The target is a transcriptional regulator from Accumulibacter sp.

Target sequence: MNWPSLIQDLIGSGLTQAQIAARVDTGQSHISELYRGGRKQPGWSLGERLISLHRERCGKTEQAAA

Starting antibody Fv, numbered sequentially along each chain: VH: QVQLVQSGAEVKKPGSSVKVSCKASGGTISKSTVSWVRQAPGQGLEWMGWIDPDDGVTNYAQKFQGRVIITADESSNTAYMELNSLKSEDTAVYYCAKRAYVSSYLSGSSSNSGLGIWGQGTMVTVSS VL: DIVLTQTPLSLPVSLGDQASISCRSSQSLVYFGGKTFFHWYLQKPGQSPKLLIYKVSNRASGVPDRFSGSGSGTDFTLKISRVEAEDLGVYFCSQDHPDLPYTFGAGTKLELK

A model of the two together, with the target as the first chain:
């Protein structure tokens, strides 16, 4: 998983880092660490919540209306 | 493609309020923030604030804090901007705009993150 | 707020000229998403602004390759290799990181001599 790229997509949709953290029930500093990159990985549950939020917010199939 | 269609031009007296609508068609008002940007005649662009329609969170430019209310109604696929206590210097074209959405994570390509979708603009004239 | 200063404010050209527009931010954008949230817009008379270049150097859909963007930190540049009549209008730089107030440069009017 490329966590910095996933976080960047969410921010690119207009979400603040605080909004992301609230949506996935974690601290803003944790989102900031994942966004900055490196080898940091979320736990399984947080990772699933981030992937679900990304699919819901940024998923191509649900947004391809026209 | 998402298109943003705004309500018609308005003429207002000082001290009154205006509410401009911004309806999405060909897609959803949600899933990215909606910004409001105004432009006085012959002048540049001025960001007023945004709303995230998914959770109702707003952010207002400090200049407009206390005078502007931005809302969104997902059921009507419409965002609104209300500006209170109008003054002559509020005469401007008011635009709604959304970030263009393209996921880079799953496709491996860079996404658009700028304001890629703009409404046609709504002229608001404030005169006595 | 991050202040974006554009130069020049007016740029008279002949068709076929090369054009260059500068945008300087009051703070380095490195700590605010770097290049991700810096963009250029073109507004033609009577029209809404249109996204031209996103993330400093990426052309929006339908934008011809005579437009190029570059820069980092505080200094950003938009270049047009050969100006055509359809390129005339007002160019705005912008910073739009969601954690910050969005800001625009004052605009550069590209116009015929």
């Amino acid at each position: 998983m490329n966590w910095p790229s996933l976080i960047q997509d969410l921010i690119g949709s207009g979400l603040t880092q605080a909004q992301i953290a609230a949506r996935v029930d974690t601290g803003q500093s944790h989102i900031s660490e994942l966004y900055r990159g490196g080898r940091k990985q979320p736990g399984w549950s947080l990772g699933e919540r981030l992937i679900s939020l990304h699919r819901e917010r940024c998923g191509k199939t649900e947004q391809a209306a026209a | 493609q998402v298109q943003l269609v705004q309500s018609g031009a308005e003429v207002k007296k000082p001290g009154s309020s205006v509410k401009v609508s911004c309806k999405a068609s060909g897609g959803t008002i949600s899933k990215s923030t909606v910004s409001w940007v105004r432009q006085a005649p012959g002048q540049g662009l001025e960001w007023m604030g945004w709303i995230d329609p998914d959770d109702g969170v707003t952010n207002y430019a400090q200049k407009f804090q206390g005078r502007v209310i931005i809302t969104a109604d997902e059921s009507s696929n419409t965002a609104y901007m209300e500006l209170n206590s109008l003054k002559s210097e509020d005469t401007a074209v008011y635009y709604c705009a959304k970030r263009a959405y393209v996921s880079s994570y799953l496709s491996g390509s860079s996404s658009n993150s700028g304001l890629g979708i703009w409404g046609q603009g709504t002229m608001v004239t404030v005169s006595s | 707020d991050i202040v974006l200063t554009q130069t020049p404010l007016s740029l008279p050209v002949s068709l076929g000229d090369q054009a260059s527009i500068s945008c300087r931010s009051s703070q380095s954008l490195v700590y605010f998403g770097g290049k991700t949230f810096f963009h250029w817009y073109l507004q033609k008379p009577g029209q809404s602004p249109k996204l031209l270049i996103y993330k400093v150097s990426n052309r929006a859909s339908g934008v011809p390759d005579r437009f190029s963007g570059s820069g980092s930190g505080t200094d950003f540049t938009l270049k047009i290799s050969r100006v055509e009549a359809e390129d005339l209008g007002v160019y705005f730089c912008s910073q739009d990181h969601p954690d910050l107030p969005y800001t625009f440069g004052a605009g550069t009017k590209l116009e015929l001599k």

All structures and binding outcomes here are predictions, with no experimental measurements behind them.

## Round 1: light-chain D99T

Light-chain D99T is expected to hurt binding badly. In CDR-L3, Asp99 rests against target Thr16 and hydrogen-bonds to target Gln17, including its backbone. Threonine lacks the carboxylate that probably suits these bonds, although the variant yields no reliable model of the complex to confirm this. The starting design remains the current lead.

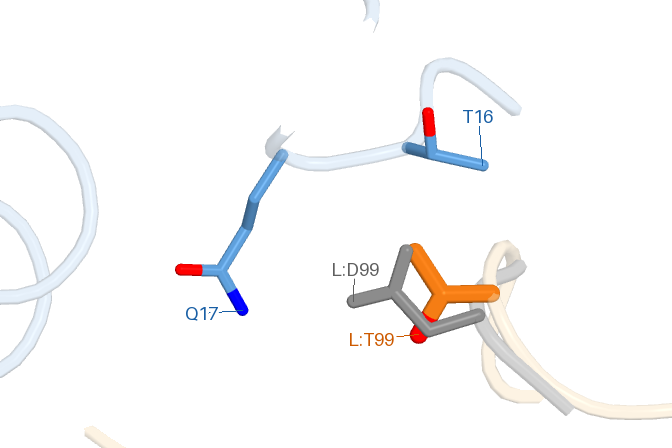
Light-chain D99T is overlaid on the earlier pose, with the old side chain gray, the new one orange, and target Thr16 and Gln17 blue. In every panel, a dashed line is a polar contact in that particular model; the text counts only contacts that most of the models share.

## Round 2: light-chain F32G

Light-chain F32G is expected to help, and the variant becomes the current lead. Phe32 in CDR-L1 has no lasting contact with the target, while glycine grazes target Tyr35 and Arg36.

The clearer gains lie elsewhere. Light-chain Gly33 forms a backbone-to-backbone hydrogen bond with target Tyr35, light-chain Phe37 meets target Gln8, and heavy-chain Arg99 bonds to the backbone of target Gly12. In this setting, a small, flexible residue may let the loop settle closer.

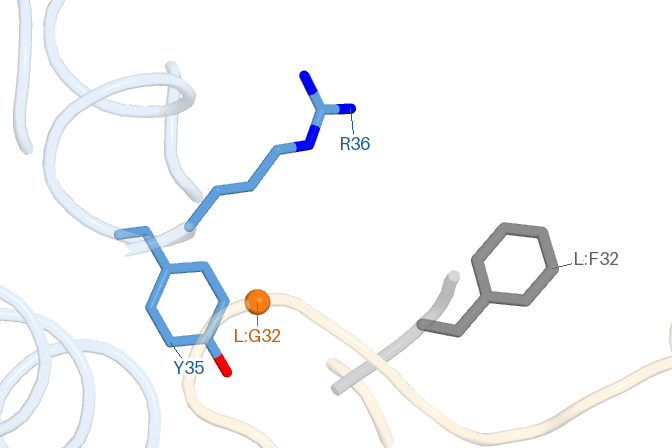
Light-chain F32G is shown near target Tyr35 and Arg36, with the old binder overlaid on the new pose.

## Round 3: heavy-chain Y105S + light-chain H97Q

Together, heavy-chain Y105S + light-chain H97Q are expected to hurt severely, so neither is kept. Tyr105 in CDR-H3 lies against target Met1, Asn2, Ser5, Leu6 and His54, and His97 in CDR-L3 touches target Ile11. The variant cannot be placed with confidence. Serine is probably too small to cover the tyrosine's patch, but either substitution could be responsible.

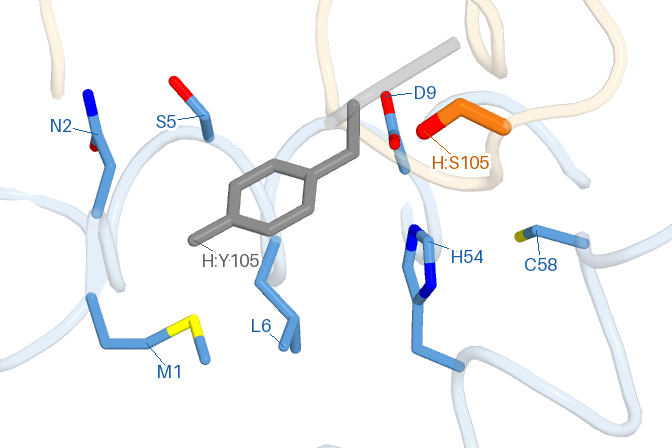
Heavy-chain Y105S is overlaid on the earlier pose among target Met1, Asn2, Ser5, Leu6 and His54.

## Round 4: heavy-chain K31D + light-chain D99H

The pair heavy-chain K31D + light-chain D99H is expected to hurt greatly, and the current lead stands. Lys31 in CDR-H1 hydrogen-bonds to the backbone of target Glu56 and uses its own backbone to bond with target Arg57. Aspartate would bring negative charge near that glutamate, while histidine could disrupt the bonds from light-chain Asp99 to target Gln17. No dependable pose emerges, and the effects cannot be separated.

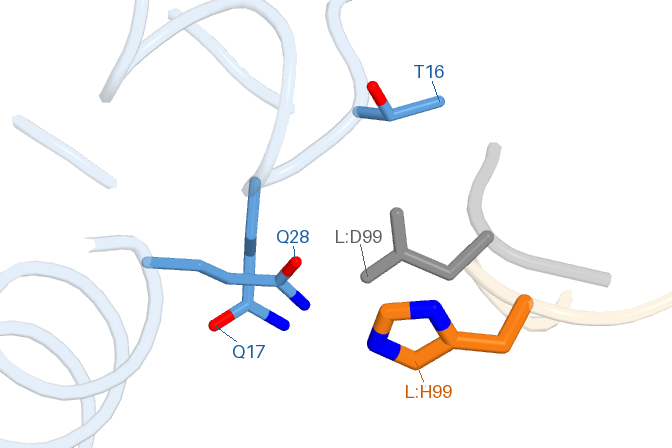
Light-chain D99H is overlaid on the earlier pose beside target Thr16, Gln17 and Gln28.

## Round 5: light-chain S61K

Light-chain S61K is expected to make little difference and is not adopted. Ser61 in CDR-L2 only brushes target Ala66, and lysine does the same with target Gln63. Trading one glancing contact with the target's tail for another apparently offers little.

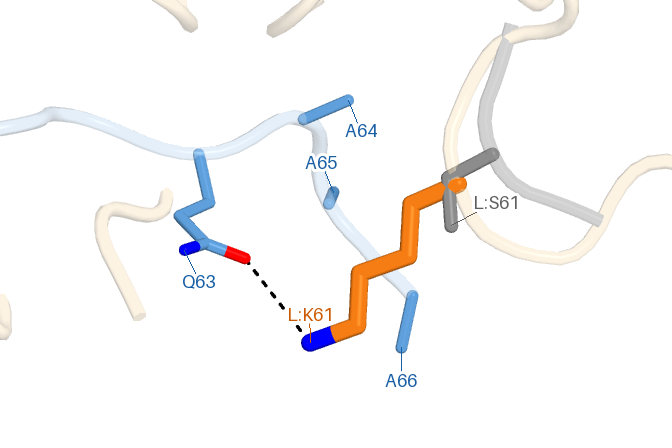
Light-chain S61K appears beside target Gln63 through Ala66.

## Round 6: heavy-chain K98Q

Heavy-chain K98Q is expected to hurt sharply, so lysine stays. Lys98 makes no persistent target contact, yet the glutamine variant has no reliable pose. The contacts do not explain this, though the lysine may support the shape of CDR-H3.

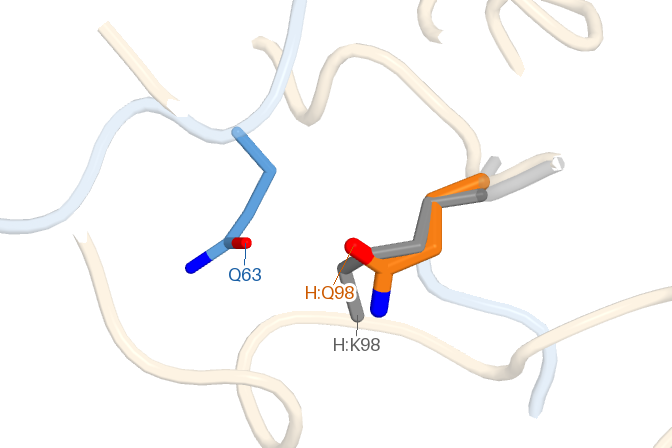
Heavy-chain K98Q is overlaid on the earlier pose with target Gln63.

## Round 7: light-chain D99L

Light-chain D99L is expected to hurt a great deal and is discarded. Leucine is close to aspartate in size, but its side chain cannot hydrogen-bond to target Gln17, and no convincing complex emerges. Since polar threonine also fares poorly, the site seems to need the particular geometry or charge of aspartate.

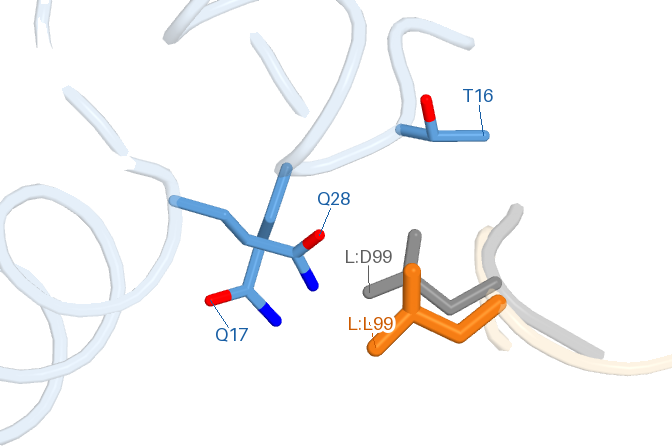
Light-chain D99L is overlaid on the earlier pose near target Thr16, Gln17 and Gln28.

## Round 8: heavy-chain Y101L + light-chain Y54F

With heavy-chain Y101L + light-chain Y54F, binding is expected to stay about level, and the current lead is retained. Tyr101 in CDR-H3 skims target Glu62 and Gln63, whereas leucine sits against target Thr61. Light-chain position 54, in the framework, makes no steady contact with either ring. Heavy-chain Asp54 gains a salt bridge to target Arg23, a reminder that added contacts need not improve a design.

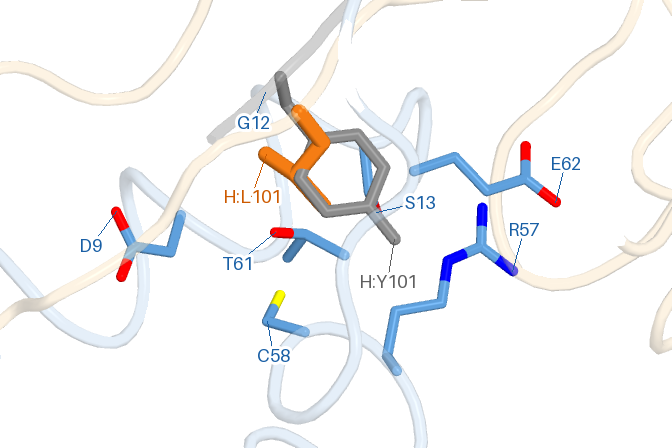
Heavy-chain Y101L appears with target residues including Cys58, Thr61 and Glu62.

## Round 9: light-chain K35V

Light-chain K35V is expected to help and joins F32G in the current lead. Both lysine and valine at this CDR-L1 position lean on target Gln8, while light-chain Phe37 loses its contact with that residue. The contacts alone do not account for the gain. A short, branched side chain may provide similar packing with less flexibility to give up.

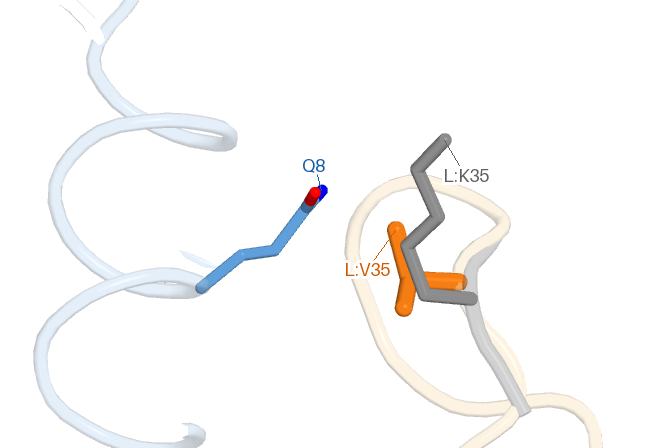
Light-chain K35V is shown next to target Gln8.

## Round 10: heavy-chain D55W + light-chain F37W

The combination heavy-chain D55W + light-chain F37W is expected to help, and both enter the current lead. In CDR-H2, Asp55 hydrogen-bonds to target Gln19, whereas tryptophan lies against target Leu15, Arg23 and Leu53. In CDR-L1, Trp37 preserves the phenylalanine's packing with target Ile11 and Gly12, reaches target Gln8, and hydrogen-bonds to target Tyr35.

Heavy-chain Leu106 also picks up target His54, while heavy-chain Asp52 and Val57 let go of target Gln19. Broader nonpolar contact plausibly outweighs those losses, but this round cannot credit either tryptophan alone.

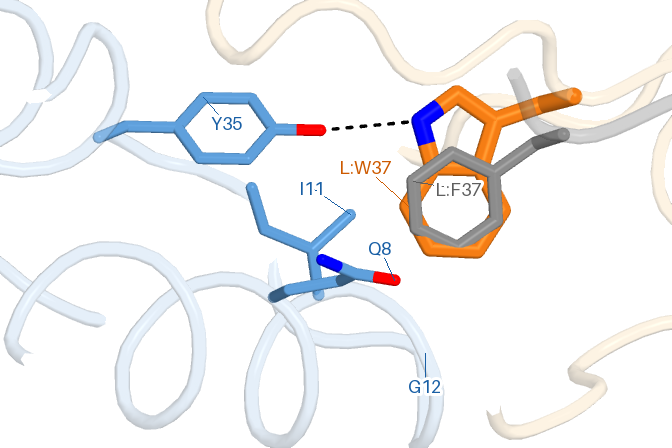
Light-chain F37W is shown among target Gln8, Ile11, Gly12 and Tyr35.

## Round 11: heavy-chain V102G

Heavy-chain V102G is expected to hurt badly, so valine is kept. Val102 only grazes target Gln63, Ala64 and Ala65, and glycine has no lasting contact. Heavy-chain Arg99 gains packing with target Ser13 and heavy-chain Ser103 bonds to target His54, while light-chain Asp99 loses packing with target Gln17. These shifts hardly explain so large a drop. Glycine may make CDR-H3 too flexible.

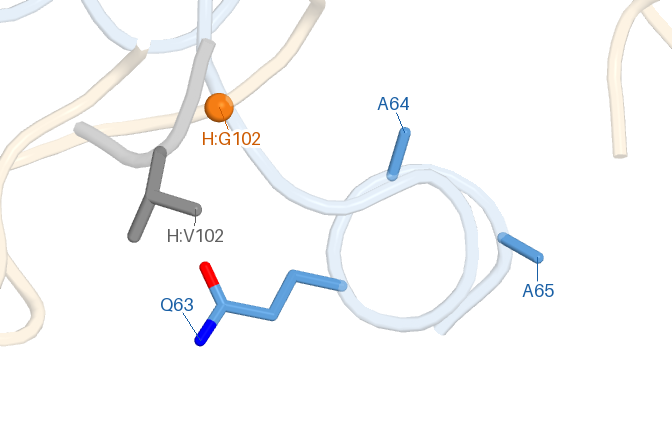
Heavy-chain V102G appears beside target Gln63, Ala64 and Ala65.

## Round 12: heavy-chain K31Y + V102G

Heavy-chain K31Y + V102G is expected to hurt severely and is set aside. Tyrosine could forfeit the lysine's bond to the backbone of target Glu56, but there is no trustworthy pose to inspect. Because V102G is already very unfavorable alone, the result says little about tyrosine beyond its failure to compensate.

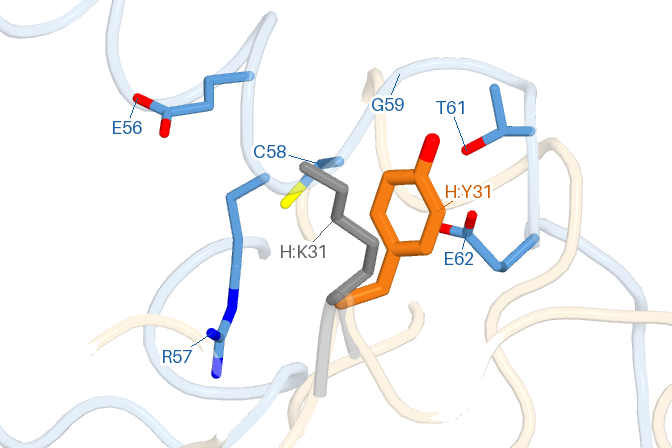
Heavy-chain K31Y is overlaid on the earlier pose near target Glu56, Arg57 and Glu62.

## Round 13: heavy-chain W55D

Restoring aspartate through heavy-chain W55D is expected to hurt greatly, and Trp55 stays. Heavy-chain Asp55 and Asp52 form salt bridges with target Arg23, but the tryptophan's packing against target Leu15, Arg23 and Leu53 disappears, as does the contact of heavy-chain Leu106 with target His54. This reversal isolates Trp55 and suggests that covering the leucines is worth more than pairing charges with the arginine.

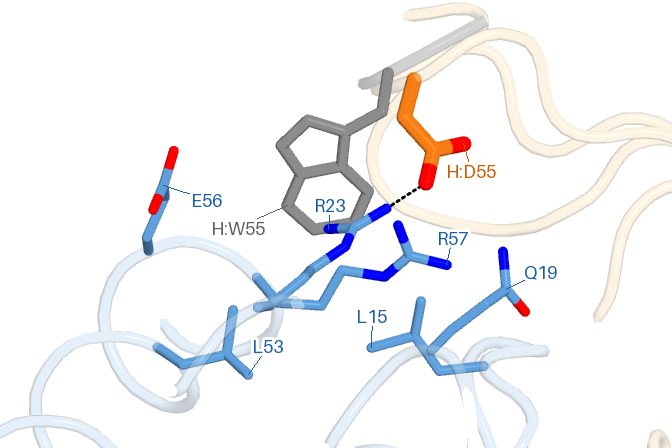
Heavy-chain W55D is shown with target Leu15, Gln19, Arg23 and Leu53.

## Round 14: light-chain G32F

Restoring phenylalanine through light-chain G32F is expected to leave binding much the same, so the current lead keeps glycine. The ring rests on target Arg36, whereas glycine lightly touches target Tyr35 and Arg36. The benefit in round 2 therefore seems to depend on context, perhaps because CDR-L1 has since changed at positions 35 and 37.

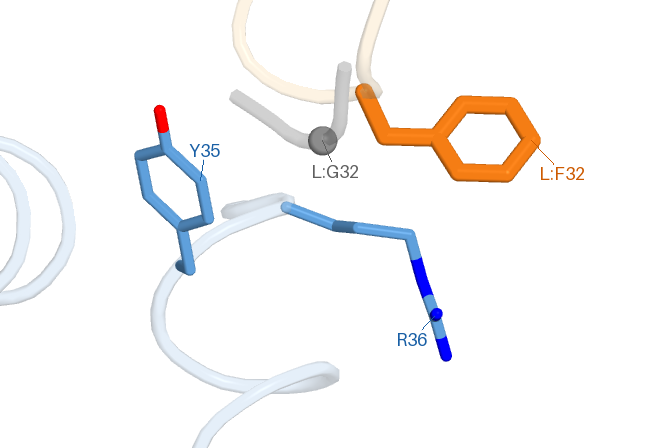
Light-chain G32F appears beside target Tyr35 and Arg36.

## Round 15: heavy-chain R99G + light-chain G33D

Combining heavy-chain R99G + light-chain G33D is expected to hurt sharply, and neither is carried forward. Arg99 bonds to the backbone of target Gly12 and lies against target Gly14, a reach that glycine lacks. Gly33 sits close to target Tyr35 and Arg36, where aspartate might crowd the loop. With paired substitutions and no reliable pose, the cause stays open.

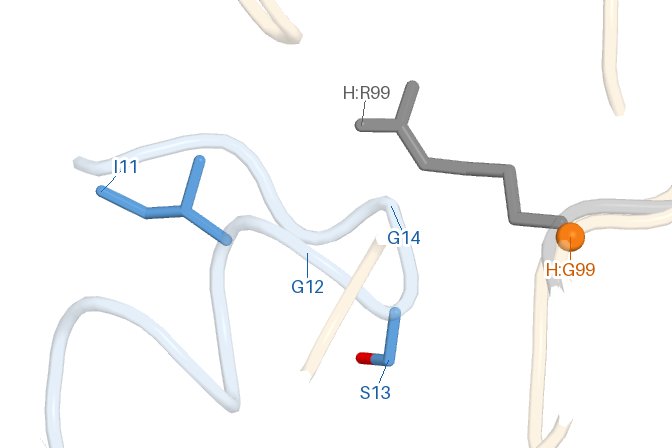
Heavy-chain R99G is overlaid on the earlier pose along target Ile11 through Gly14.

## Round 16: heavy-chain A100G

Heavy-chain A100G is expected to be roughly neutral and is not retained. The alanine's faint contacts with target Ala64 and Ala66 vanish, and light-chain Asp99 loses packing with target Gln17. That packing is also lost in round 11, so it is unlikely by itself to explain the drop there.

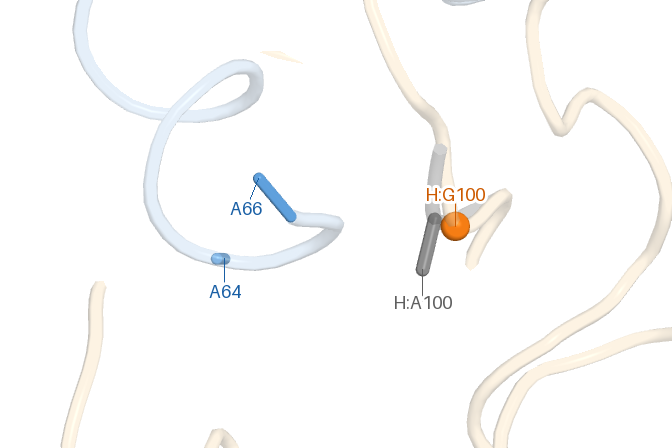
Heavy-chain A100G is shown near target Ala64 and Ala66.

## The final design

The best design comes from round 10 and carries heavy-chain D55W with light-chain F32G + K35V + F37W. Together, these are expected to help binding greatly relative to the start.

Final sequence: VH: QVQLVQSGAEVKKPGSSVKVSCKASGGTISKSTVSWVRQAPGQGLEWMGWIDPDWGVTNYAQKFQGRVIITADESSNTAYMELNSLKSEDTAVYYCAKRAYVSSYLSGSSSNSGLGIWGQGTMVTVSS VL: DIVLTQTPLSLPVSLGDQASISCRSSQSLVYGGGVTWFHWYLQKPGQSPKLLIYKVSNRASGVPDRFSGSGSGTDFTLKISRVEAEDLGVYFCSQDHPDLPYTFGAGTKLELK

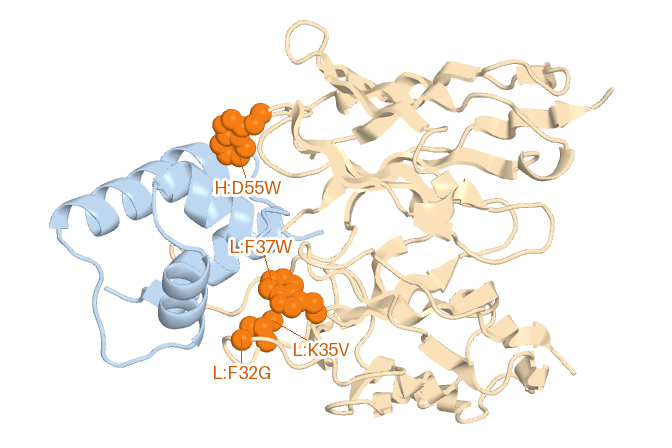
The final complex shows the target in pale blue, the binder in pale orange, and side chains changed from the start as orange spheres.

## What this target wants

The predictions favor large aromatic side chains over the target's nonpolar patches. The best-supported case is heavy-chain Trp55 on target Leu15, Arg23 and Leu53. Heavy-chain Tyr105 near the target's N-terminus and light-chain Trp37 by target Ile11 and Tyr35 fit the pattern, though neither is tested alone. Beside target Gln8, valine is preferred to lysine at light-chain position 35.

They also favor well-placed polar groups, most clearly light-chain Asp99 at target Thr16 and Gln17. The modelled interface further pairs heavy-chain Asp52 and Asp54 with target Arg57, heavy-chain Ser103 and Ser104 with target Asp9, and heavy-chain Lys31 and Arg99 with the target's backbone.

The predictions argue against threonine or leucine at light-chain position 99, and against trading heavy-chain Trp55 for an aspartate salt bridge. They likewise favor keeping heavy-chain Lys98 and Val102, which make little or no target contact but may hold CDR-H3 in shape.